The target is subunit IIA of a PTS sugar transporter from Leptotrichiaceae, or possibly one domain of it.

Target sequence: MKKITDYLKVETVNLNLEAKDKKAVLKELFEQLQNSSEITDKSKCYEDLLEREKLGSTGIGEGFAIPHAKSDFVKELIMTVGISKNPIEYDAVDGKPVNIFFMFLSPNELSQEYLILLAKISRFIREPNFKSELLSAKSKEEIAEILLSKEED

The site spans a helical stretch from Ser111 to Arg126, helix residues Arg52 and Leu55, strand residues His68 and Lys70, and loops carrying Gly56 to Thr58, Ile60, Ile66 and Val93.

Starting nanobody: QVQLVESGGGLVQAGGSLRLSCAASESLFNLYTLGWFRQAPGPEREFVATILGDGGLIYYRNSVKGRFTISRDNAKNTVYLQMNNMKPEDTAVYYCAAGSDIIGRRAEQYQYWGQGTQVTVSS

Folding the sequences together gives this model.
């Protein structure tokens, strides 16, 4: 079984998001991934992301969001991470702003792998130090190390 | 075969409790997000609660928070809705649903539906 870090495009990780609002942060996060070889049509893939967000906010509370889409315009499941030092209003389910974003793009046919990955992230979010560890990370490689450590318990 | 089967509906007095069960086929239970919706007289199925994976992501409709609890039993492939302090406005047909979006709270995000179980809260 693949590990969470097998999907993470570590080179794309952004520790200092500049976006100030929900629309801008979705665009900034997508731009982190848009040149990945797995994406076959940037414009259509981005539109799928926006259409999914319209169905209901992906801000899951406690300062986290998981913007995501299934798309015919991505060949394999890929993930990136974005961190904003300034909290961003994101219409999250708990009404609180968001600092940490896990963005996922998946082909339509990969439902099981996708849900397993997101269940892992949801488990990590419940761990008391996870948020502070991510906010304190000094490099994109350290983000990958934190995620790997949590998966291994 | 793909199935969701609800049970546990019935008549309850206001302030009382009921527990609904949803037996899910193994593939739906393990591969999909599970949730409860309800339909009172009127056109729309409204979101009640959803649960993902090991229970890491749980969401409730605001009007049921603190009164309803969703849970899952992985050994039995079953999702539960414990409904406490019930009110006449909770009267509805309750549906178990399975969807491919991890945090879907809209009926169109759910592809599989049970037949429904009637819950009636008398005043």
């Amino acid at each position: 079984m693949k590990k969470i870090t097998d999907y993470l495009k570590v080179e794309t990780v952004n520790l200092n998001l500049e976006a100030k609002d929900k629309k801008a942060v979705l665009k900034e996060l997508f731009e982190q991934l848009q040149n990945s070889s797995e994406i076959t049509d940037k414009s259509k893939c981005y539109e799928d992301l926006l259409e999914r967000e319209k169905l209901g906010s992906t801000g899951i509370g406690e300062g986290f969001a998981i913007p995501h889409a299934k798309s015919d315009f991505v060949k394999e499941l890929i993930m990136t991470v974005g961190i904003s030092k300034n909290p961003i209003e994101y219409d999250a389910v708990d009404g609180k702003p968001v600092n940490i974003f896990f963005m996922f793009l998946s082909p339509n046919e990969l439902s099981q792998e996708y849900l397993i990955l997101l269940a892992k992230i949801s488990r990590f979010i419940r761990e008391p130090n996870f948020k502070s560890e991510l906010l304190s990370a000094k490099s994109k490689e350290e983000i990958a190390e934190i995620l790997l450590s949590k998966e291994e318990d | 075969q793909v199935q969701l089967v609800e049970s546990g509906g019935g008549l309850v007095q206001a302030g009382g409790s009921l527990r609904l069960s949803c037996a899910a086929s193994e593939s739906l239970f393990n591969l999909y997000t599970l949730g409860w919706f309800r339909q009172a007289p009127g056109p729309e199925r409204e979101f009640v609660a959803t649960i993902l994976g090991d229970g890491g992501l749980i969401y409730y409709r605001n009007s049921v928070k603190g009164r309803f609890t969703i849970s899952r039993d992985n050994a039995k492939n079953t999702v539960y809705l414990q409904m406490n302090n019930m009110k006449p406005e909770d009267t509805a047909v309750y549906y178990c649903a399975a969807g491919s979006d991890i945090i879907g709270r809209r009926a169109e995000q759910y592809q599989y539906w049970g037949q429904g179980t009637q819950v009636t809260v008398s005043s």

Numbering is sequential along each chain and follows no antibody scheme. From here on, residues belong to the binder unless marked as the target's. Each candidate is made from, and compared with, the best design so far, called the template. All structures and binding outcomes are computed, and none comes from a measurement.

Candidate 1. If Leu31Ala and Asp101Tyr are made, the binder is predicted to bind far worse. In the template, Leu31 in CDR1 rests against target Gln112, while Asp101 in CDR3 forms a salt bridge with target Arg52 and a hydrogen bond with target His68. The edited binder has no reliable placement. Losing the charge is a plausible cause, but the two edits cannot be separated.

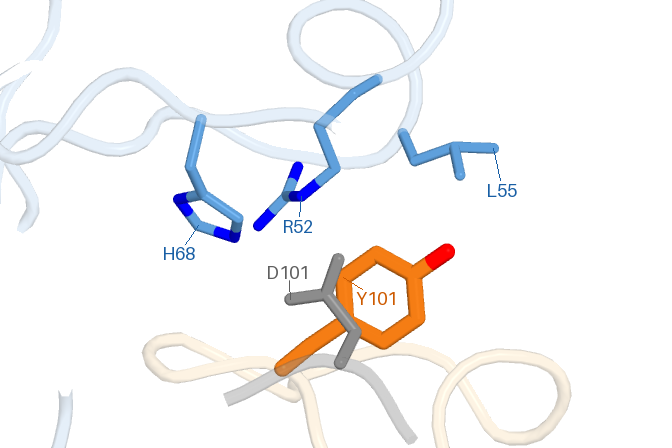
Asp101Tyr beside target Arg52, Leu55 and His68, with the old side chain gray, the new one orange and target residues blue. In every panel, a dashed line is a polar contact in that particular model; some don't hold up in repeat predictions, and the text doesn't count them.

Candidate 2. Given Asp101Asn and Ile102Leu, the model expects greatly diminished binding. Ile102 originally lies against target Ile66, His68 and Leu118, and afterwards the binding geometry is uncertain. Both edits look conservative, yet together they remove a charge and move a side-chain branch within the interface.

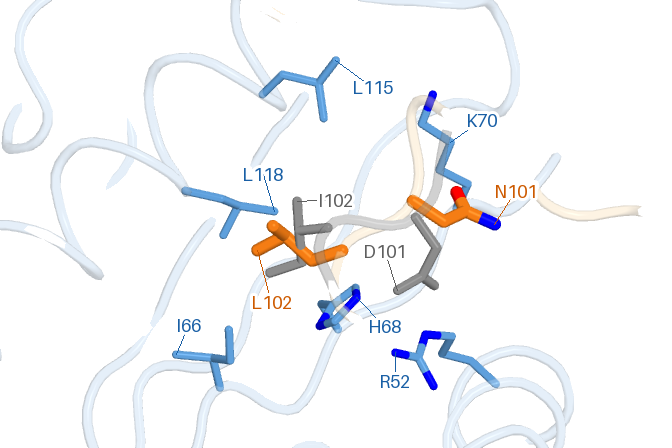
Asp101Asn and Ile102Leu among target Arg52, Ile66, His68 and Leu118.

Candidate 3. Under Ile102Pro, predicted binding is better. Proline gives up target Ile66, keeps target His68 and Leu118, and adds target Tyr114 and Leu115. Elsewhere, Tyr32 gains packing and a hydrogen bond with target Gln112, and Ser100 a hydrogen bond with target Lys70. The ring restricts the backbone and may hold CDR3 in a suitable shape. This becomes the template.

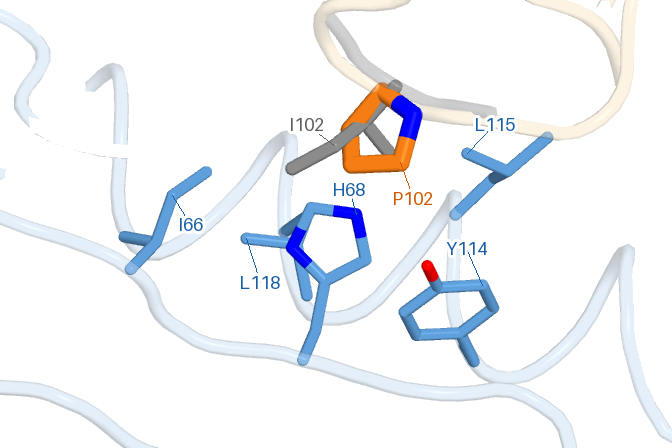
Ile102Pro with target Ile66, His68, Tyr114, Leu115 and Leu118.

Candidate 4. Predicted affinity after Pro102Asn: sharply reduced. Proline's contacts give way to a complex that cannot be modelled with confidence. A flexible, polar residue probably suits this largely nonpolar patch poorly.

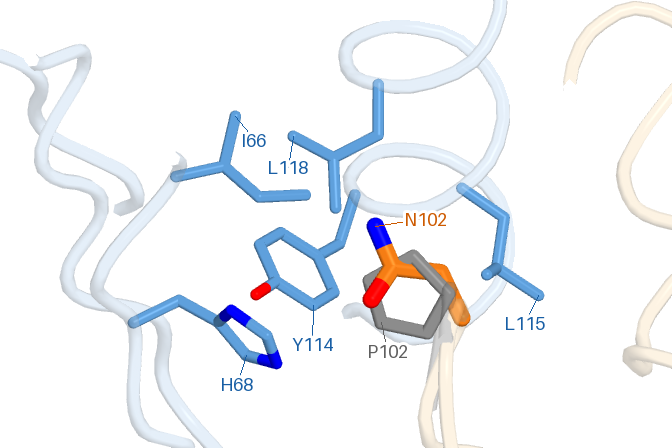
Pro102Asn with target Ile66, His68, Tyr114, Leu115 and Leu118.

Candidate 5. Binding after Tyr59Lys and Gly99Gln: much reduced, as modelled. Tyr59 in CDR2 sits against target Val93, whereas lysine only grazes target Ile60. Gly99 brushes target Leu115, but glutamine finds no lasting partner. Tyr32 loses target Gln112, although Ser100 gains a backbone hydrogen bond with target Lys70. Either charge near a hydrophobic patch or bulk in CDR3 could be responsible.

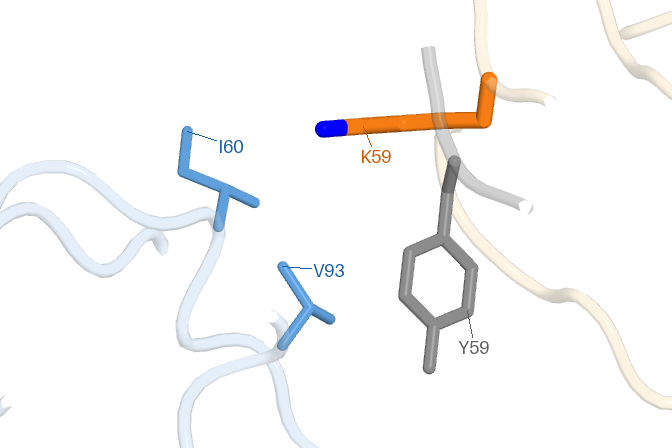
Tyr59Lys beside target Ile60 and Val93.

Candidate 6. If Pro102Leu is made, the binder is expected to bind worse. Leucine trades target Leu115 for target Ile66 and keeps proline's other partners, but the links from Tyr32 to target Gln112 and from Ser100 to target Lys70 disappear. This suggests that proline contributes loop shape as well as nonpolar surface.

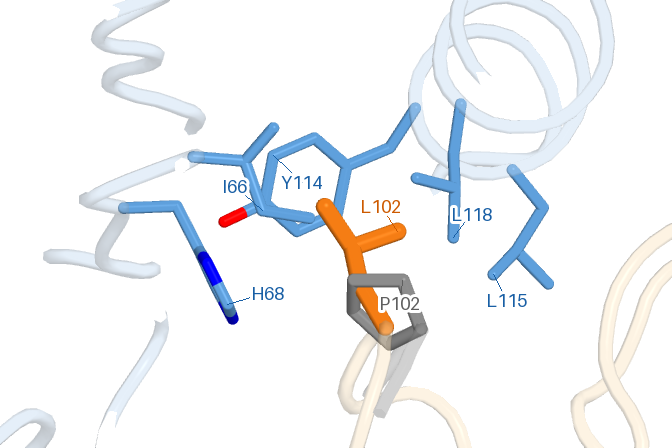
Pro102Leu with target Ile66, His68, Tyr114, Leu115 and Leu118.

Candidate 7. Given Gly99Asn, the model expects severely diminished binding. The faint contact with target Leu115 goes, and Tyr32 again loses target Gln112, while Gly56 gains a backbone hydrogen bond with target Arg126. Direct contacts hardly explain so large a drop. The loop may need glycine's small size or backbone freedom, which would also fit the glutamine candidate.

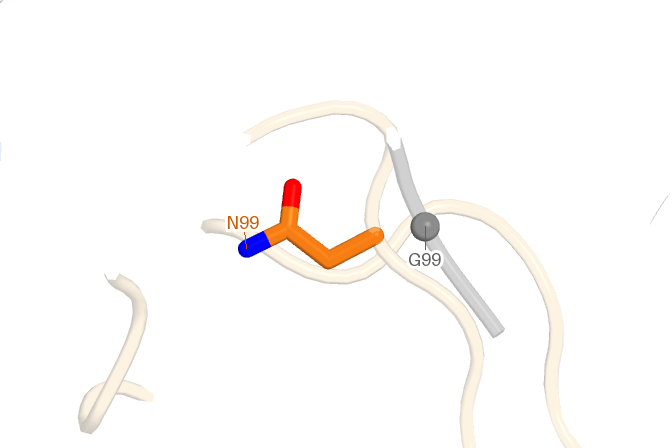
Gly99Asn, with no target residue near enough to draw.

Candidate 8. Under Arg105Tyr, computed binding is worse. Arginine skims target Gly56 and Ser57, and tyrosine settles against that glycine. Ile103 gains a backbone hydrogen bond with target Arg52 but leaves target His68, Pro102 leaves target Tyr114, and Tyr32 loses its hydrogen bond to target Gln112. The local packing seems to come at the expense of the wider fit.

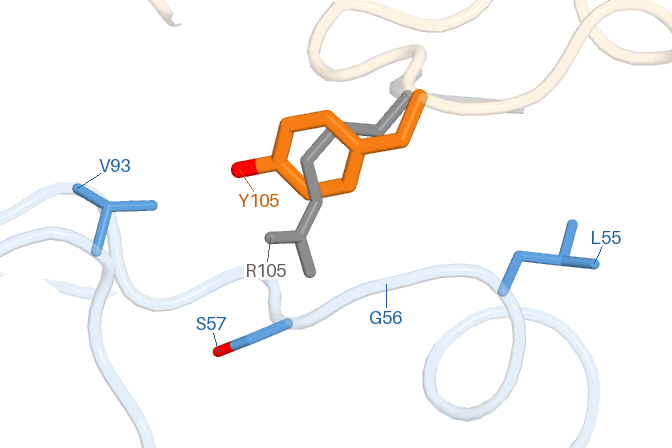
Arg105Tyr near target Leu55, Gly56, Ser57 and Val93.

Candidate 9. Predicted affinity after Tyr59Phe and Ser100Asp: improved. Phenylalanine keeps target Val93 and adds target Ile60, nonpolar partners suited to a ring without a hydroxyl. Aspartate turns serine's hydrogen bond with target Lys70 into a salt bridge and also hydrogen-bonds to target Ser111. Either edit may supply the gain, and both join Pro102 in the template.

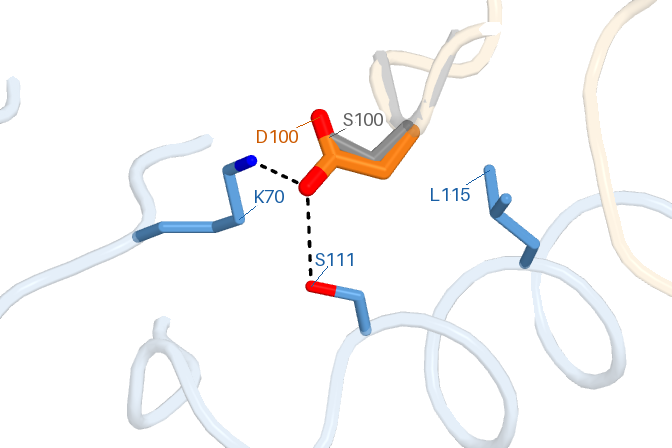
Ser100Asp with target Lys70, Ser111 and Leu115.

Candidate 10. Binding after Arg106Trp: reduced, in the prediction. Both side chains lean on target Leu55, and tryptophan adds a hydrogen bond to its backbone. The contacts do not account for the decline.

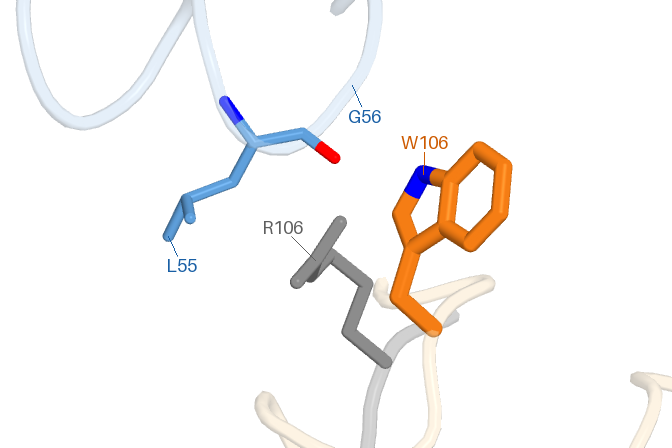
Arg106Trp beside target Leu55 and Gly56.

Candidate 11. If Leu31Asn and Arg105Val are made, the binder is predicted to bind worse. Asparagine keeps leucine's contact with target Gln112. In this template Arg105 hydrogen-bonds to the backbone of target Ser57, whereas valine makes no stable contact, though Ile103 gains a backbone hydrogen bond with target Arg52. Losing arginine's reach may matter, but neither edit is tested alone.

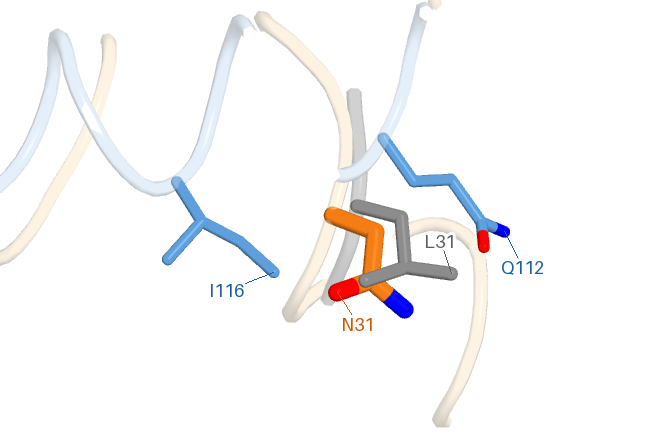
Leu31Asn beside target Gln112 and Ile116.

Candidate 12. Given Gly53Glu, the model expects essentially unaltered binding. Glycine just reaches target Ala119, while glutamate hydrogen-bonds to target Ser122 and forms salt bridges with target Arg123 and Arg126. The cost of desolvating and ordering these flexible charges may cancel their attraction. The template keeps Gly53.

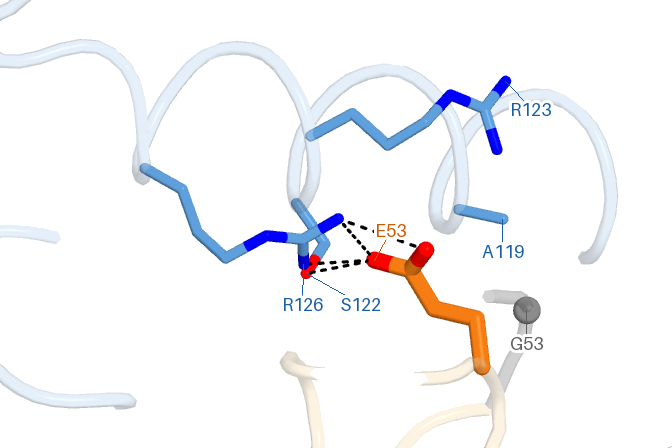
Gly53Glu with target Ala119, Ser122, Arg123 and Arg126.

Candidate 13. Under Asp101Ala, modelled binding is far worse. The salt bridge to target Arg52 and hydrogen bond to target His68 vanish, leaving a slight touch on target Leu115. Ile103 also exchanges its packing against target His68 for a backbone hydrogen bond with target Arg52. This single edit points to the carboxylate as an anchor, consistent with the earlier tyrosine and asparagine candidates.

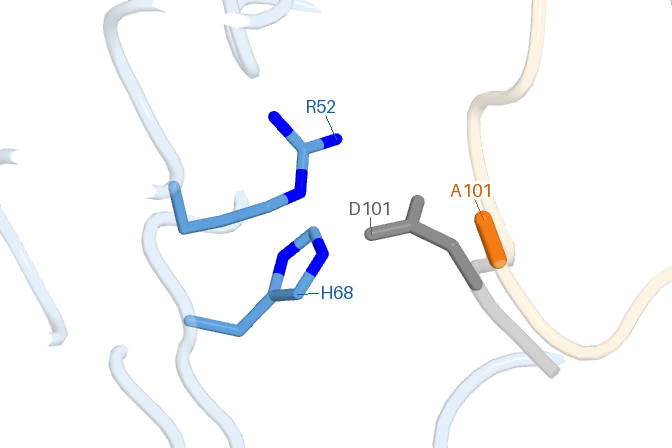
Asp101Ala beside target Arg52 and His68.

Candidate 14. Predicted affinity after Leu52Glu: about unchanged. Leu52 in CDR2 covers target Leu115, Leu118 and Ala119, and glutamate retains only the alanine. Pro102 loses target His68, Tyr114 and Leu115, while Leu31 picks up target Leu115. The contacts leave it unclear why these losses are tolerated. The edit is not carried forward.

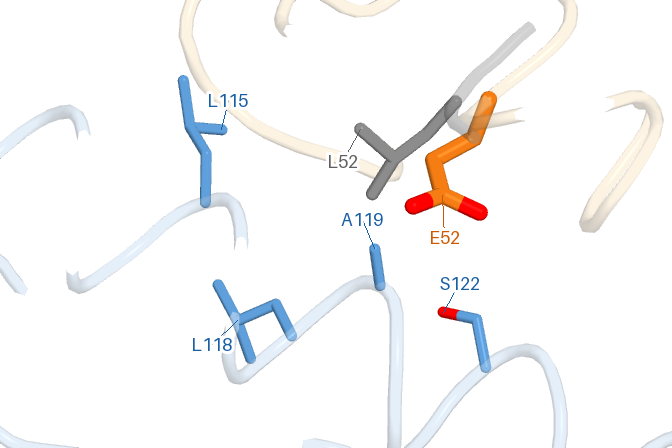
Leu52Glu facing target Leu115, Leu118, Ala119 and Ser122.

Candidate 15. Binding after Leu52Phe: improved, as computed. Phenylalanine meets the same target Leu115, Leu118 and Ala119, and Leu31 takes over from Pro102 against target Leu115. The broader ring probably covers this hydrophobic helix face more fully. This becomes the template.

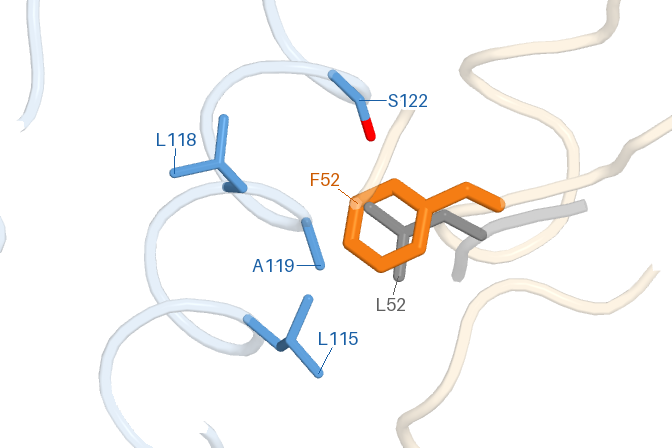
Leu52Phe facing target Leu115, Leu118, Ala119 and Ser122.

Candidate 16. If Phe52Asp is made, the binder is expected to bind worse. The ring's packing is replaced by a hydrogen bond to target Ser122. Asp54 gains a salt bridge with target Arg126, but Leu57 loses target Ile60 and Pro102 loses target His68. Since glutamate roughly matches leucine here, lost nonpolar coverage is a likelier cause than charge alone. Phe52 stays.

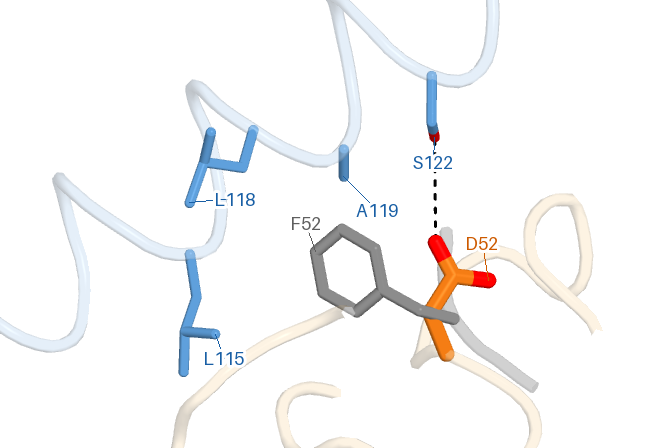
Phe52Asp facing target Leu115, Leu118, Ala119 and Ser122.

The best design is candidate 15, carrying Leu52Phe, Tyr59Phe, Ser100Asp and Ile102Pro. It is predicted to bind far better than the starting nanobody, and its interface is modelled with confidence.

Final sequence: QVQLVESGGGLVQAGGSLRLSCAASESLFNLYTLGWFRQAPGPEREFVATIFGDGGLIFYRNSVKGRFTISRDNAKNTVYLQMNNMKPEDTAVYYCAAGDDPIGRRAEQYQYWGQGTQVTVSS

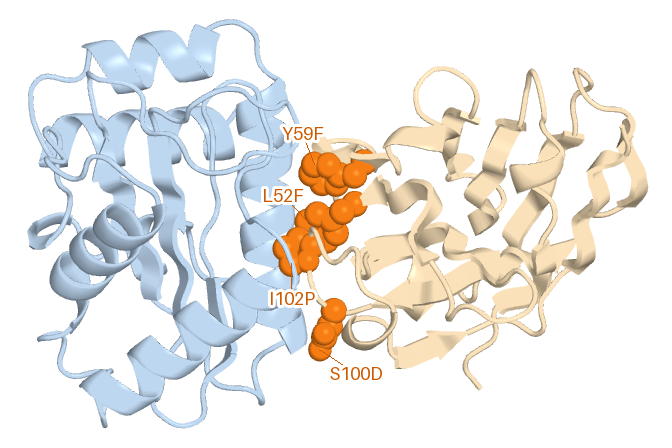
The final complex, with the target pale blue, the binder pale orange and side chains that differ from the start as orange spheres.

The predictions favor a CDR3 with glycine at 99, aspartate at 101 paired with target Arg52 and His68, and proline at 102 against target His68 and Leu118. In CDR2 they favor phenylalanine at 52 over target Leu115, Leu118 and Ala119. Asp100, facing target Lys70, and Phe59, on target Ile60 and Val93, are supported as a pair. Arginines at 105 and 106 are preferred to the replacements tried. Leu31 and the unedited Leu57, Ile103 and Gln109 complete the interface.

The predictions argue against removing the charge at 101, enlarging Gly99, replacing Pro102, putting aspartate at 52 or placing aromatic rings at 105 or 106. Extra salt bridges to target Arg123 and Arg126 bring no evident gain in predicted binding.